# Design review: an antibody Fv against a PRC-barrel protein

The target was a PRC-barrel domain-containing protein from Bacillota.

Target sequence: MRLCELQEKEVINVCNCKCLGNVIDLEFDEKTGCIQALIVPGPCKLFGMFGHEFEFCIPWKCIVRIGPDIILVEIKEEDCRRKL

Starting Fv, with heavy (HC) and light (LC) chains each numbered sequentially: VH: QVQLVQSGAEVKKPGASVKVSCKASGYTLSSYPINWVRQAPGQGLEWMGWILAGADYTNYAQKVQGRVTMTADTSTSTAYMDLRSLRSDDTAVYYCARGFDREQLFSLGVWGQGTTVTVSS VL: DIVMTQTPLSLSVTPGQPASISCKSSQSLLDVDGDNLLYWYLQKPGQPPQLLIYKASNRFSGVPDRFSGSGSGTDFTLKISRVEAEDVGIYYCMQGFNNPATFGQGTKVEIK

All structures and binding outcomes here were predicted by computer, and none was measured.

## The heavy-chain loops and LC CDR1

Trial 1 combined HC S30T and A55M. HC Ser30 grazed target Ile70, while HC Ala55 touched target Leu72 and made a backbone hydrogen bond to target Arg65. The pair was predicted to be beneficial and was kept in the parent sequence, the running best. Methionine added packing against target Arg65, Gly67 and Ile70, a plausible source of the gain, although neither mutation was tested alone.

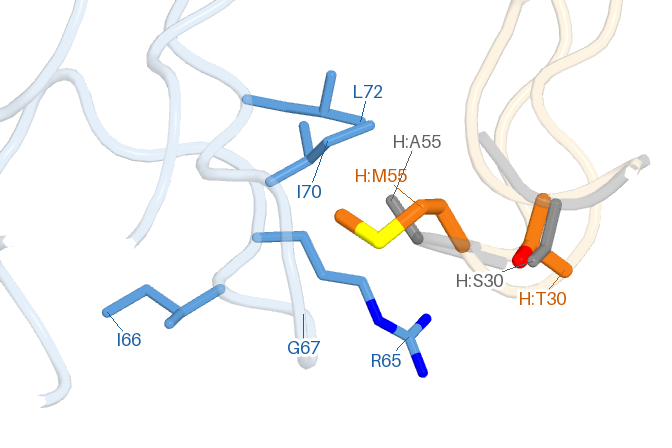
HC A55M and S30T near target Arg65, Gly67, Ile70 and Leu72, with old side chains gray, new ones orange and target residues blue. The close-ups each come from a single predicted structure, whose polar contacts are dashed; some don't hold up in repeat predictions, and the text doesn't count them.

Trial 2 made HC L105Q and F106Y with LC V32I. On the target, the leucine touched Ile12, Cys17 and Cys19; the phenylalanine, Asn16 and Cys17; and the valine, Phe54, Phe56, Glu77 and Glu78. The variant came out behind in the prediction. Isoleucine also reached target Arg81, but glutamine shifted to target Lys18 and the Cys19 backbone, and HC Arg102 lost its salt bridge to target Glu10. Lost hydrophobic packing and charge pairing may both have mattered.

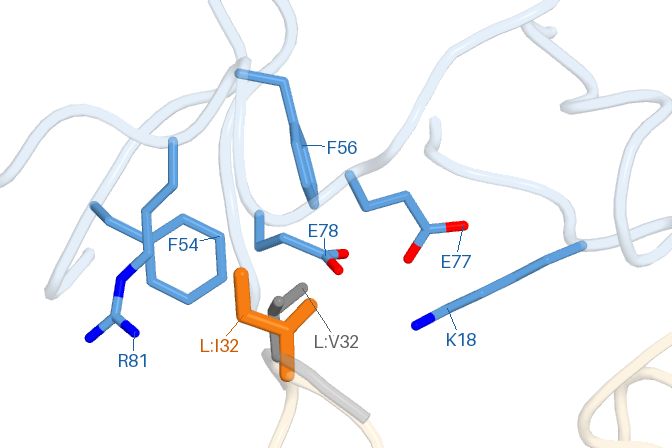
LC V32I with target Phe54, Phe56, Glu77, Glu78 and Arg81.

Trial 3 paired HC R102T with LC N99L. The arginine bridged to target Glu10, and the asparagine hydrogen-bonded to the target backbone at Val14 and Cys15. These mutations were expected to reduce affinity. Threonine only brushed target Cys19, and leucine kept the backbone pairing with Cys15 but lost the side-chain bonds, suggesting that the missing polar contacts were useful.

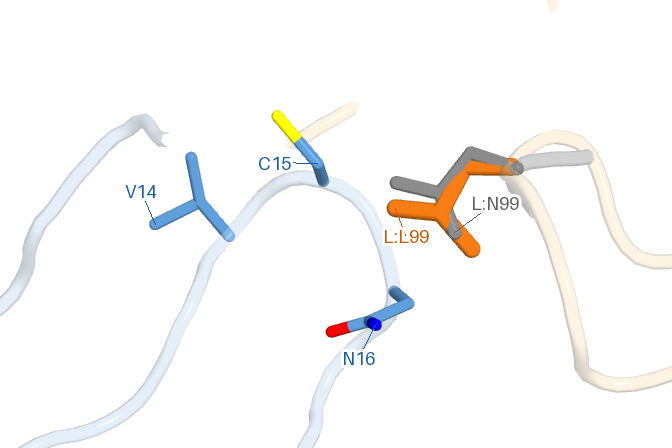
LC N99L beside target Val14, Cys15 and Asn16.

In trial 4, LC V32R and D33Q replaced the valine on target Phe54 and Phe56 and an aspartate paired with target Lys18. The predicted effect was strongly deleterious. Arginine left the aromatic rings and sat near target Arg81, probably meeting repulsion, while glutamine reduced the salt bridge to a hydrogen bond.

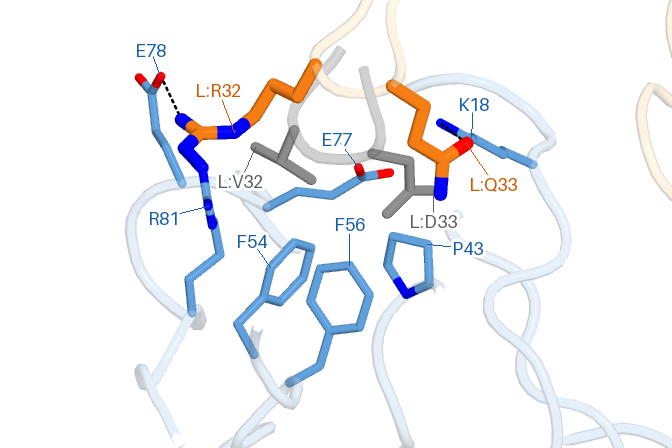
LC V32R and D33Q with target Lys18, Phe54, Phe56 and Arg81.

## Around target Val14 to Cys19

Trial 5 introduced HC W50Y with LC D33S and N98D. The tryptophan covered target Val14 and Cys17, the aspartate bridged to target Lys18, and the asparagine skimmed target Cys15 and Asn16. The set was predicted to destabilize the complex. Tyrosine traded Val14 packing for a hydrogen bond to its backbone, serine only hydrogen-bonded to Lys18, and LC Asp98 made no lasting contact. The new bonds apparently could not replace burial and charge pairing.

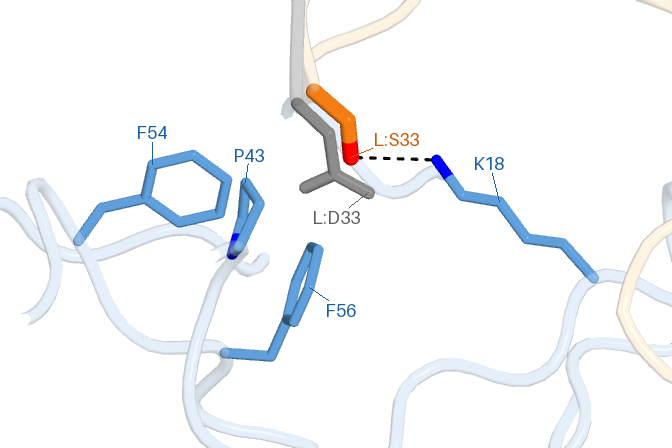
LC D33S near target Lys18 and Pro43.

Trial 6, HC W50K with LC N99E, changed the same tryptophan and the asparagine bonded to target Val14 and Cys15. It fell far behind in the prediction. Lysine bonded to the Val14 backbone without the ring's packing, and glutamate retained only the backbone pairing with Cys15. Burying charges against this uncharged loop was probably costly.

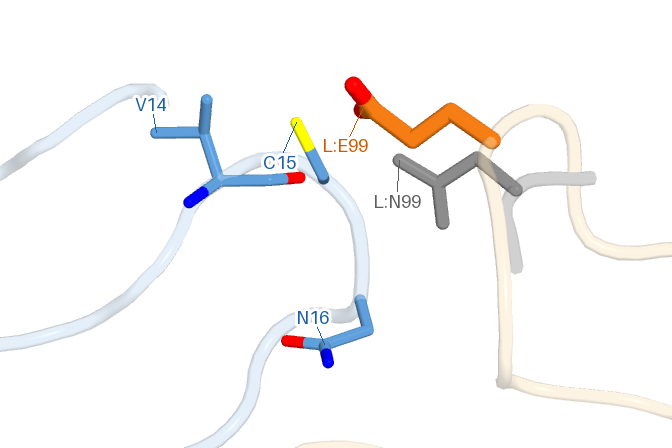
LC N99E beside target Val14, Cys15 and Asn16.

Trial 7 made HC L105I and F106Y, whose original side chains together covered target Ile12, Asn16, Cys17 and Cys19. Affinity was expected to drop. Tyrosine kept the same partners, isoleucine lost Cys19, and HC Pro33 slipped off Cys17. These small shifts did not clearly explain the result.

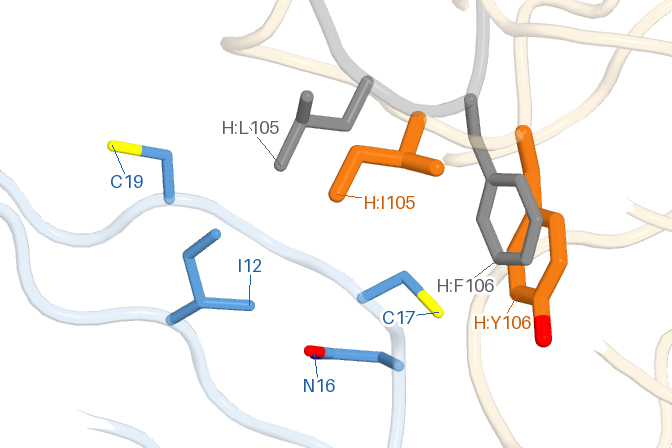
HC L105I and F106Y with target Ile12, Asn16, Cys17 and Cys19.

Trial 8 combined HC R102Y and L105V with LC D33Y, replacing the charged partners of target Glu10 and Lys18 and the leucine on target Ile12, Cys17 and Cys19. Strong destabilization was predicted. The tyrosines lay against Glu10 and Lys18, with LC Tyr33 also reaching target Leu20, Pro43 and Phe56, while valine touched only Cys17. Aromatic packing seemed a poor exchange for the salt bridges and leucine's reach.

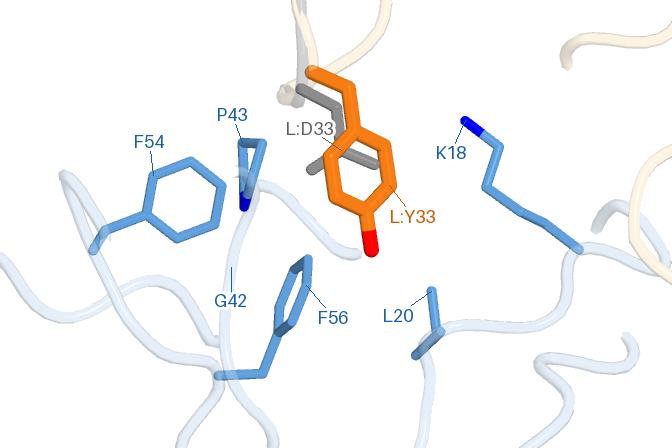
LC D33Y with target Lys18, Leu20, Pro43 and Phe56.

Trial 9 joined HC Y57F and L105V to LC N98K. Besides that same leucine, it changed a tyrosine resting on target Val14, Val64 and Leu72 and an asparagine grazing target Cys15 and Asn16. The combination was predicted to be highly deleterious. Phenylalanine preserved the packing and lysine found no steady partner. Valine again missed target Ile12 and Cys19, making it a suspect, though not an isolated one.

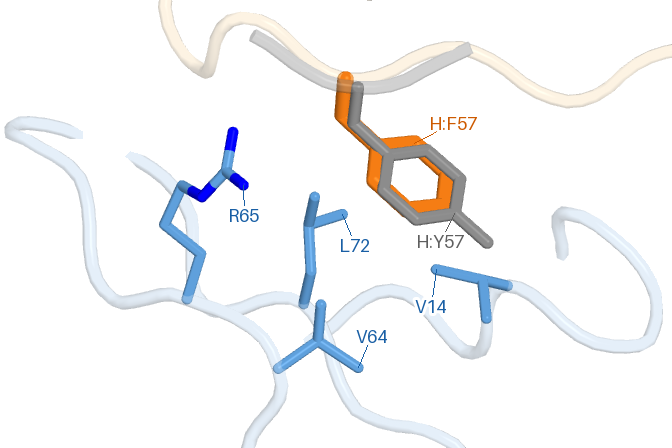
HC Y57F with target Val14, Val64 and Leu72.

In trial 10, HC L105R and LC D31W replaced the leucine on target Ile12, Cys17 and Cys19 and an aspartate bridged to target Lys18. A large loss of affinity was expected. The variant could not be placed reliably on the target, so its contacts offered no explanation.

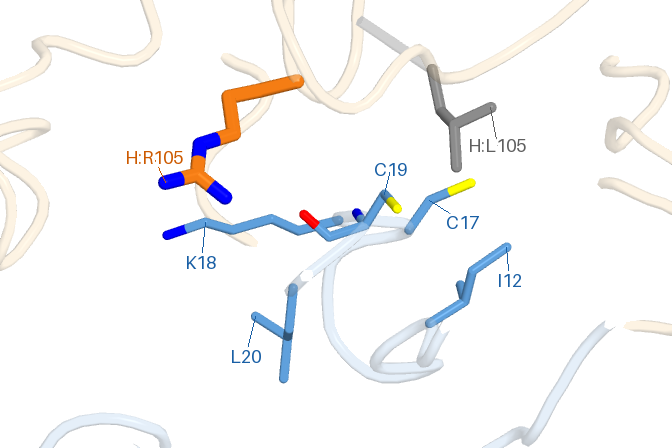
HC L105R, overlaid on the parent sequence's pose, near target Ile12, Cys17 and Cys19.

Trial 11 made HC T30A, L105I and F106Q. The threonine brushed target Ile70, and the other two covered target Ile12, Asn16, Cys17 and Cys19. The set was predicted to be neutral and was not kept. Alanine had no steady contact, but isoleucine and glutamine preserved the packing, and glutamine bonded to the Asn16 backbone. An aromatic ring thus seemed dispensable at HC 106.

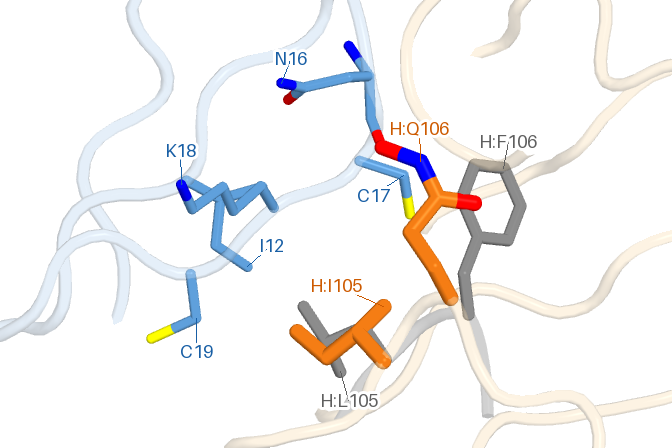
HC L105I and F106Q with target Ile12, Asn16, Cys17 and Cys19.

Trial 12 brought together HC W50L and L105R with LC D31L. The old HC residues lay over target Ile12, Val14, Cys17 and Cys19, and the aspartate paired with target Lys18. The prediction put this variant far behind. No dependable pose emerged, so any blame on lost packing or charge pairing remained a guess.

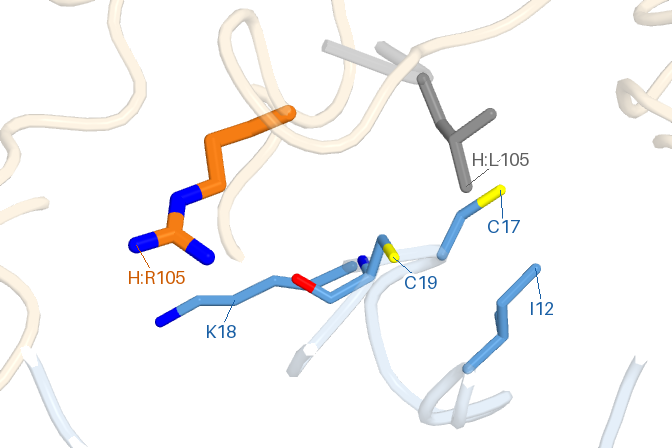
HC L105R, overlaid on the parent sequence's pose, with target Ile12, Cys17, Lys18 and Cys19.

## The target's aromatic patch and HC CDR3

Trial 13 applied LC V32I and G96A to the parent sequence, unchanged since trial 1. The valine touched target Phe54, Phe56, Glu77 and Glu78, and the glycine skimmed target Asn16. The pair was predicted to stabilize the complex and was carried forward. Isoleucine lay against both rings and target Arg81, while alanine still only skimmed Asn16. HC Glu103, Gln104 and Leu105 gained hydrogen bonds to the target backbone at Cys19, Asn16 and Cys17, respectively, suggesting that HC CDR3 had settled more closely.

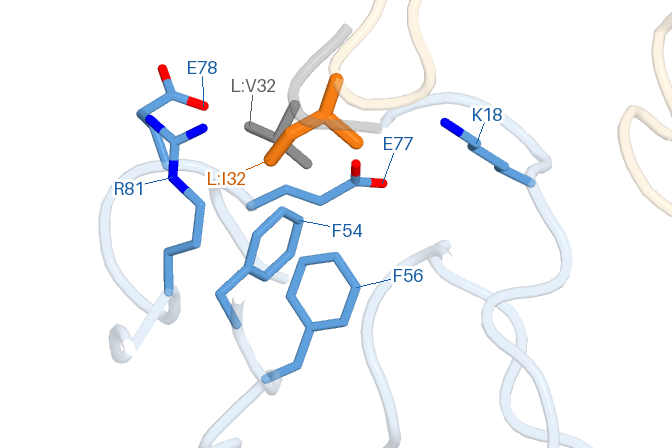
LC V32I with target Phe54, Phe56 and Arg81.

Trial 14 made HC S31R, E103Q and F106Y. The serine had no steady partner, the glutamate's backbone paired with target Cys19, and the phenylalanine touched target Asn16 and Cys17. Expected to enhance affinity, all three entered the parent sequence. Glutamine and tyrosine kept the existing contacts, and arginine formed a salt bridge to target Glu10. Better charge complementarity was a plausible reason.

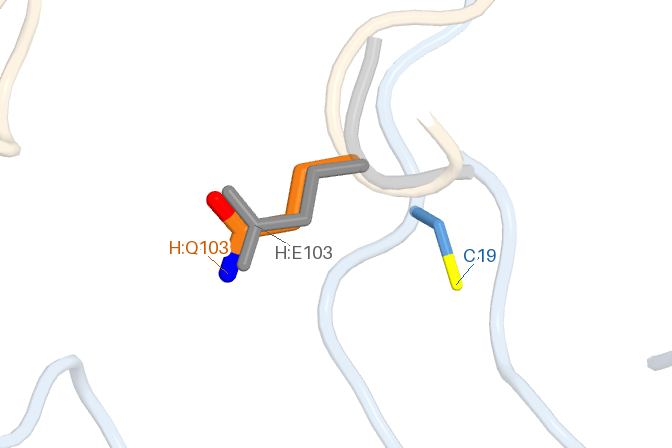
HC E103Q beside target Cys19.

Trial 15, HC R31S with LC I32V, reverted the arginine paired with target Glu10 and the isoleucine on target Phe54, Phe56, Glu77 and Arg81. It came out far behind in the prediction. That salt bridge vanished, valine lost Phe54 and Arg81, and the HC CDR3 hydrogen bonds from trial 13 disappeared. At least one of the larger side chains appeared important.

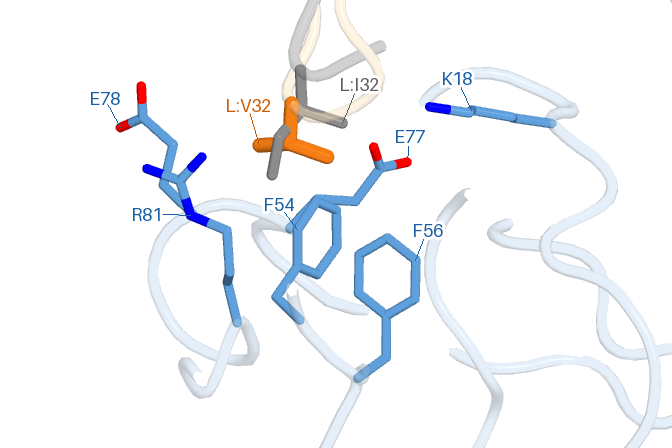
LC I32V with target Phe54, Phe56, Glu77 and Arg81.

## HC CDR2 and CDR3

Trial 16 introduced HC W50R, Q103Y and Q104V. The tryptophan covered target Val14 and Cys17, and the glutamines bonded to the target backbone at Cys19 and Asn16. The mutations were predicted to destabilize the complex severely. Arginine touched only Cys17, tyrosine merely rested on Cys19, and valine lost steady contact. LC Asn99 also lost its backbone pairing with target Cys15, suggesting a looser fit along this whole segment.

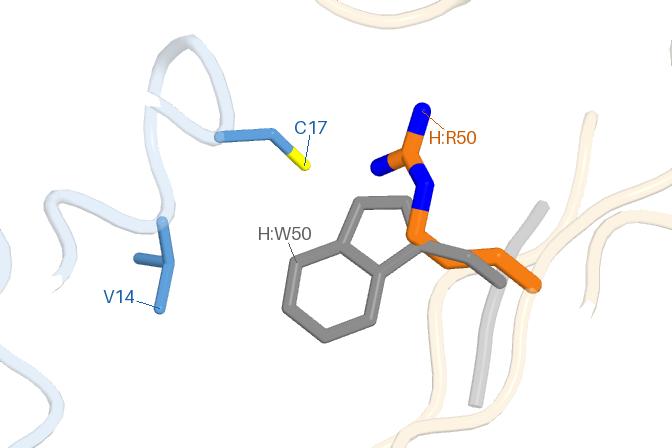
HC W50R with target Val14 and Cys17.

Trial 17 combined HC M55G and L105R with LC G34D. The methionine covered target Arg65, Gly67, Ile70 and Leu72, the leucine touched target Ile12 and Cys17, and the LC glycine had no steady partner. Affinity was expected to fall sharply. Arginine kept leucine's contacts and bridged to target Glu10, but HC Arg31 lost its own bridge there. The new glycine only grazed Arg65, and aspartate found no partner. Losing methionine's packing probably contributed.

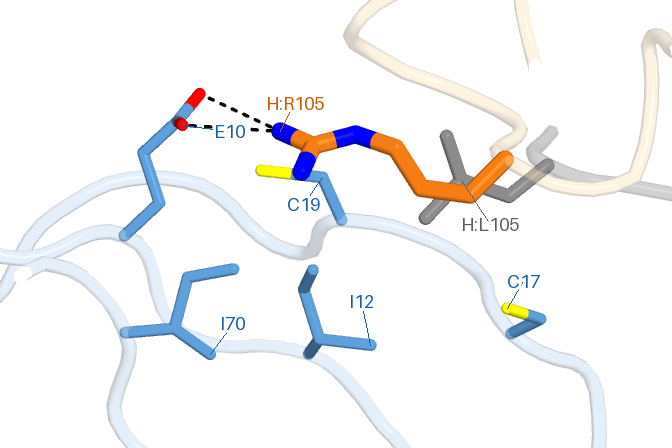
HC L105R with target Glu10, Ile12 and Cys17.

## The whole interface

The best design came from trial 14 and stood far ahead of the start in the prediction, with a confidently modelled interface. It carried HC S30T, S31R, A55M, E103Q and F106Y, plus LC V32I and G96A.

Final sequence: VH: QVQLVQSGAEVKKPGASVKVSCKASGYTLTRYPINWVRQAPGQGLEWMGWILAGMDYTNYAQKVQGRVTMTADTSTSTAYMDLRSLRSDDTAVYYCARGFDRQQLYSLGVWGQGTTVTVSS VL: DIVMTQTPLSLSVTPGQPASISCKSSQSLLDIDGDNLLYWYLQKPGQPPQLLIYKASNRFSGVPDRFSGSGSGTDFTLKISRVEAEDVGIYYCMQAFNNPATFGQGTKVEIK

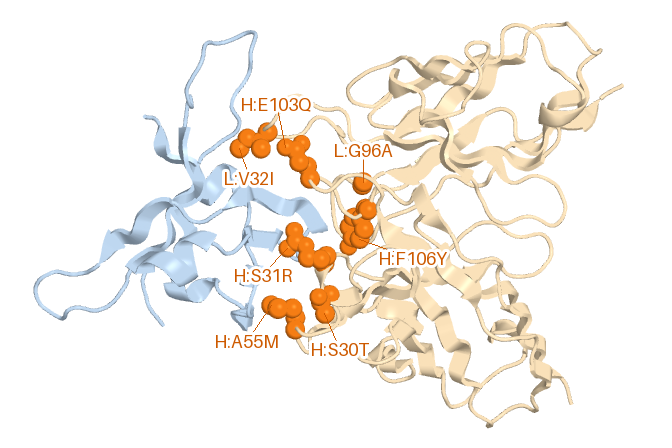
The final complex, with the target pale blue, the binder pale orange and mutated side chains as orange spheres.

Because mutations always came in groups, preferences at single positions were inferred. The predictions favored hydrophobic cover: HC Trp50, Tyr57 and Leu105 around target Ile12, Val14 and Cys17, HC Met55 across target Ile70 and Leu72, and LC Ile32 on target Phe54 and Phe56. They also favored opposite charges, with HC Arg31 and Arg102 facing target Glu10 and LC Asp31 and Asp33 facing target Lys18. Hydrogen bonds from LC Asn99 and HC 103–105 to the target backbone completed the site, while HC 106 appeared tolerant of change.

The predictions disfavored combinations that removed those salt bridges, replaced HC Trp50 or LC Asn99, shortened HC 55 or 105, or put arginine at HC 105 or LC 32.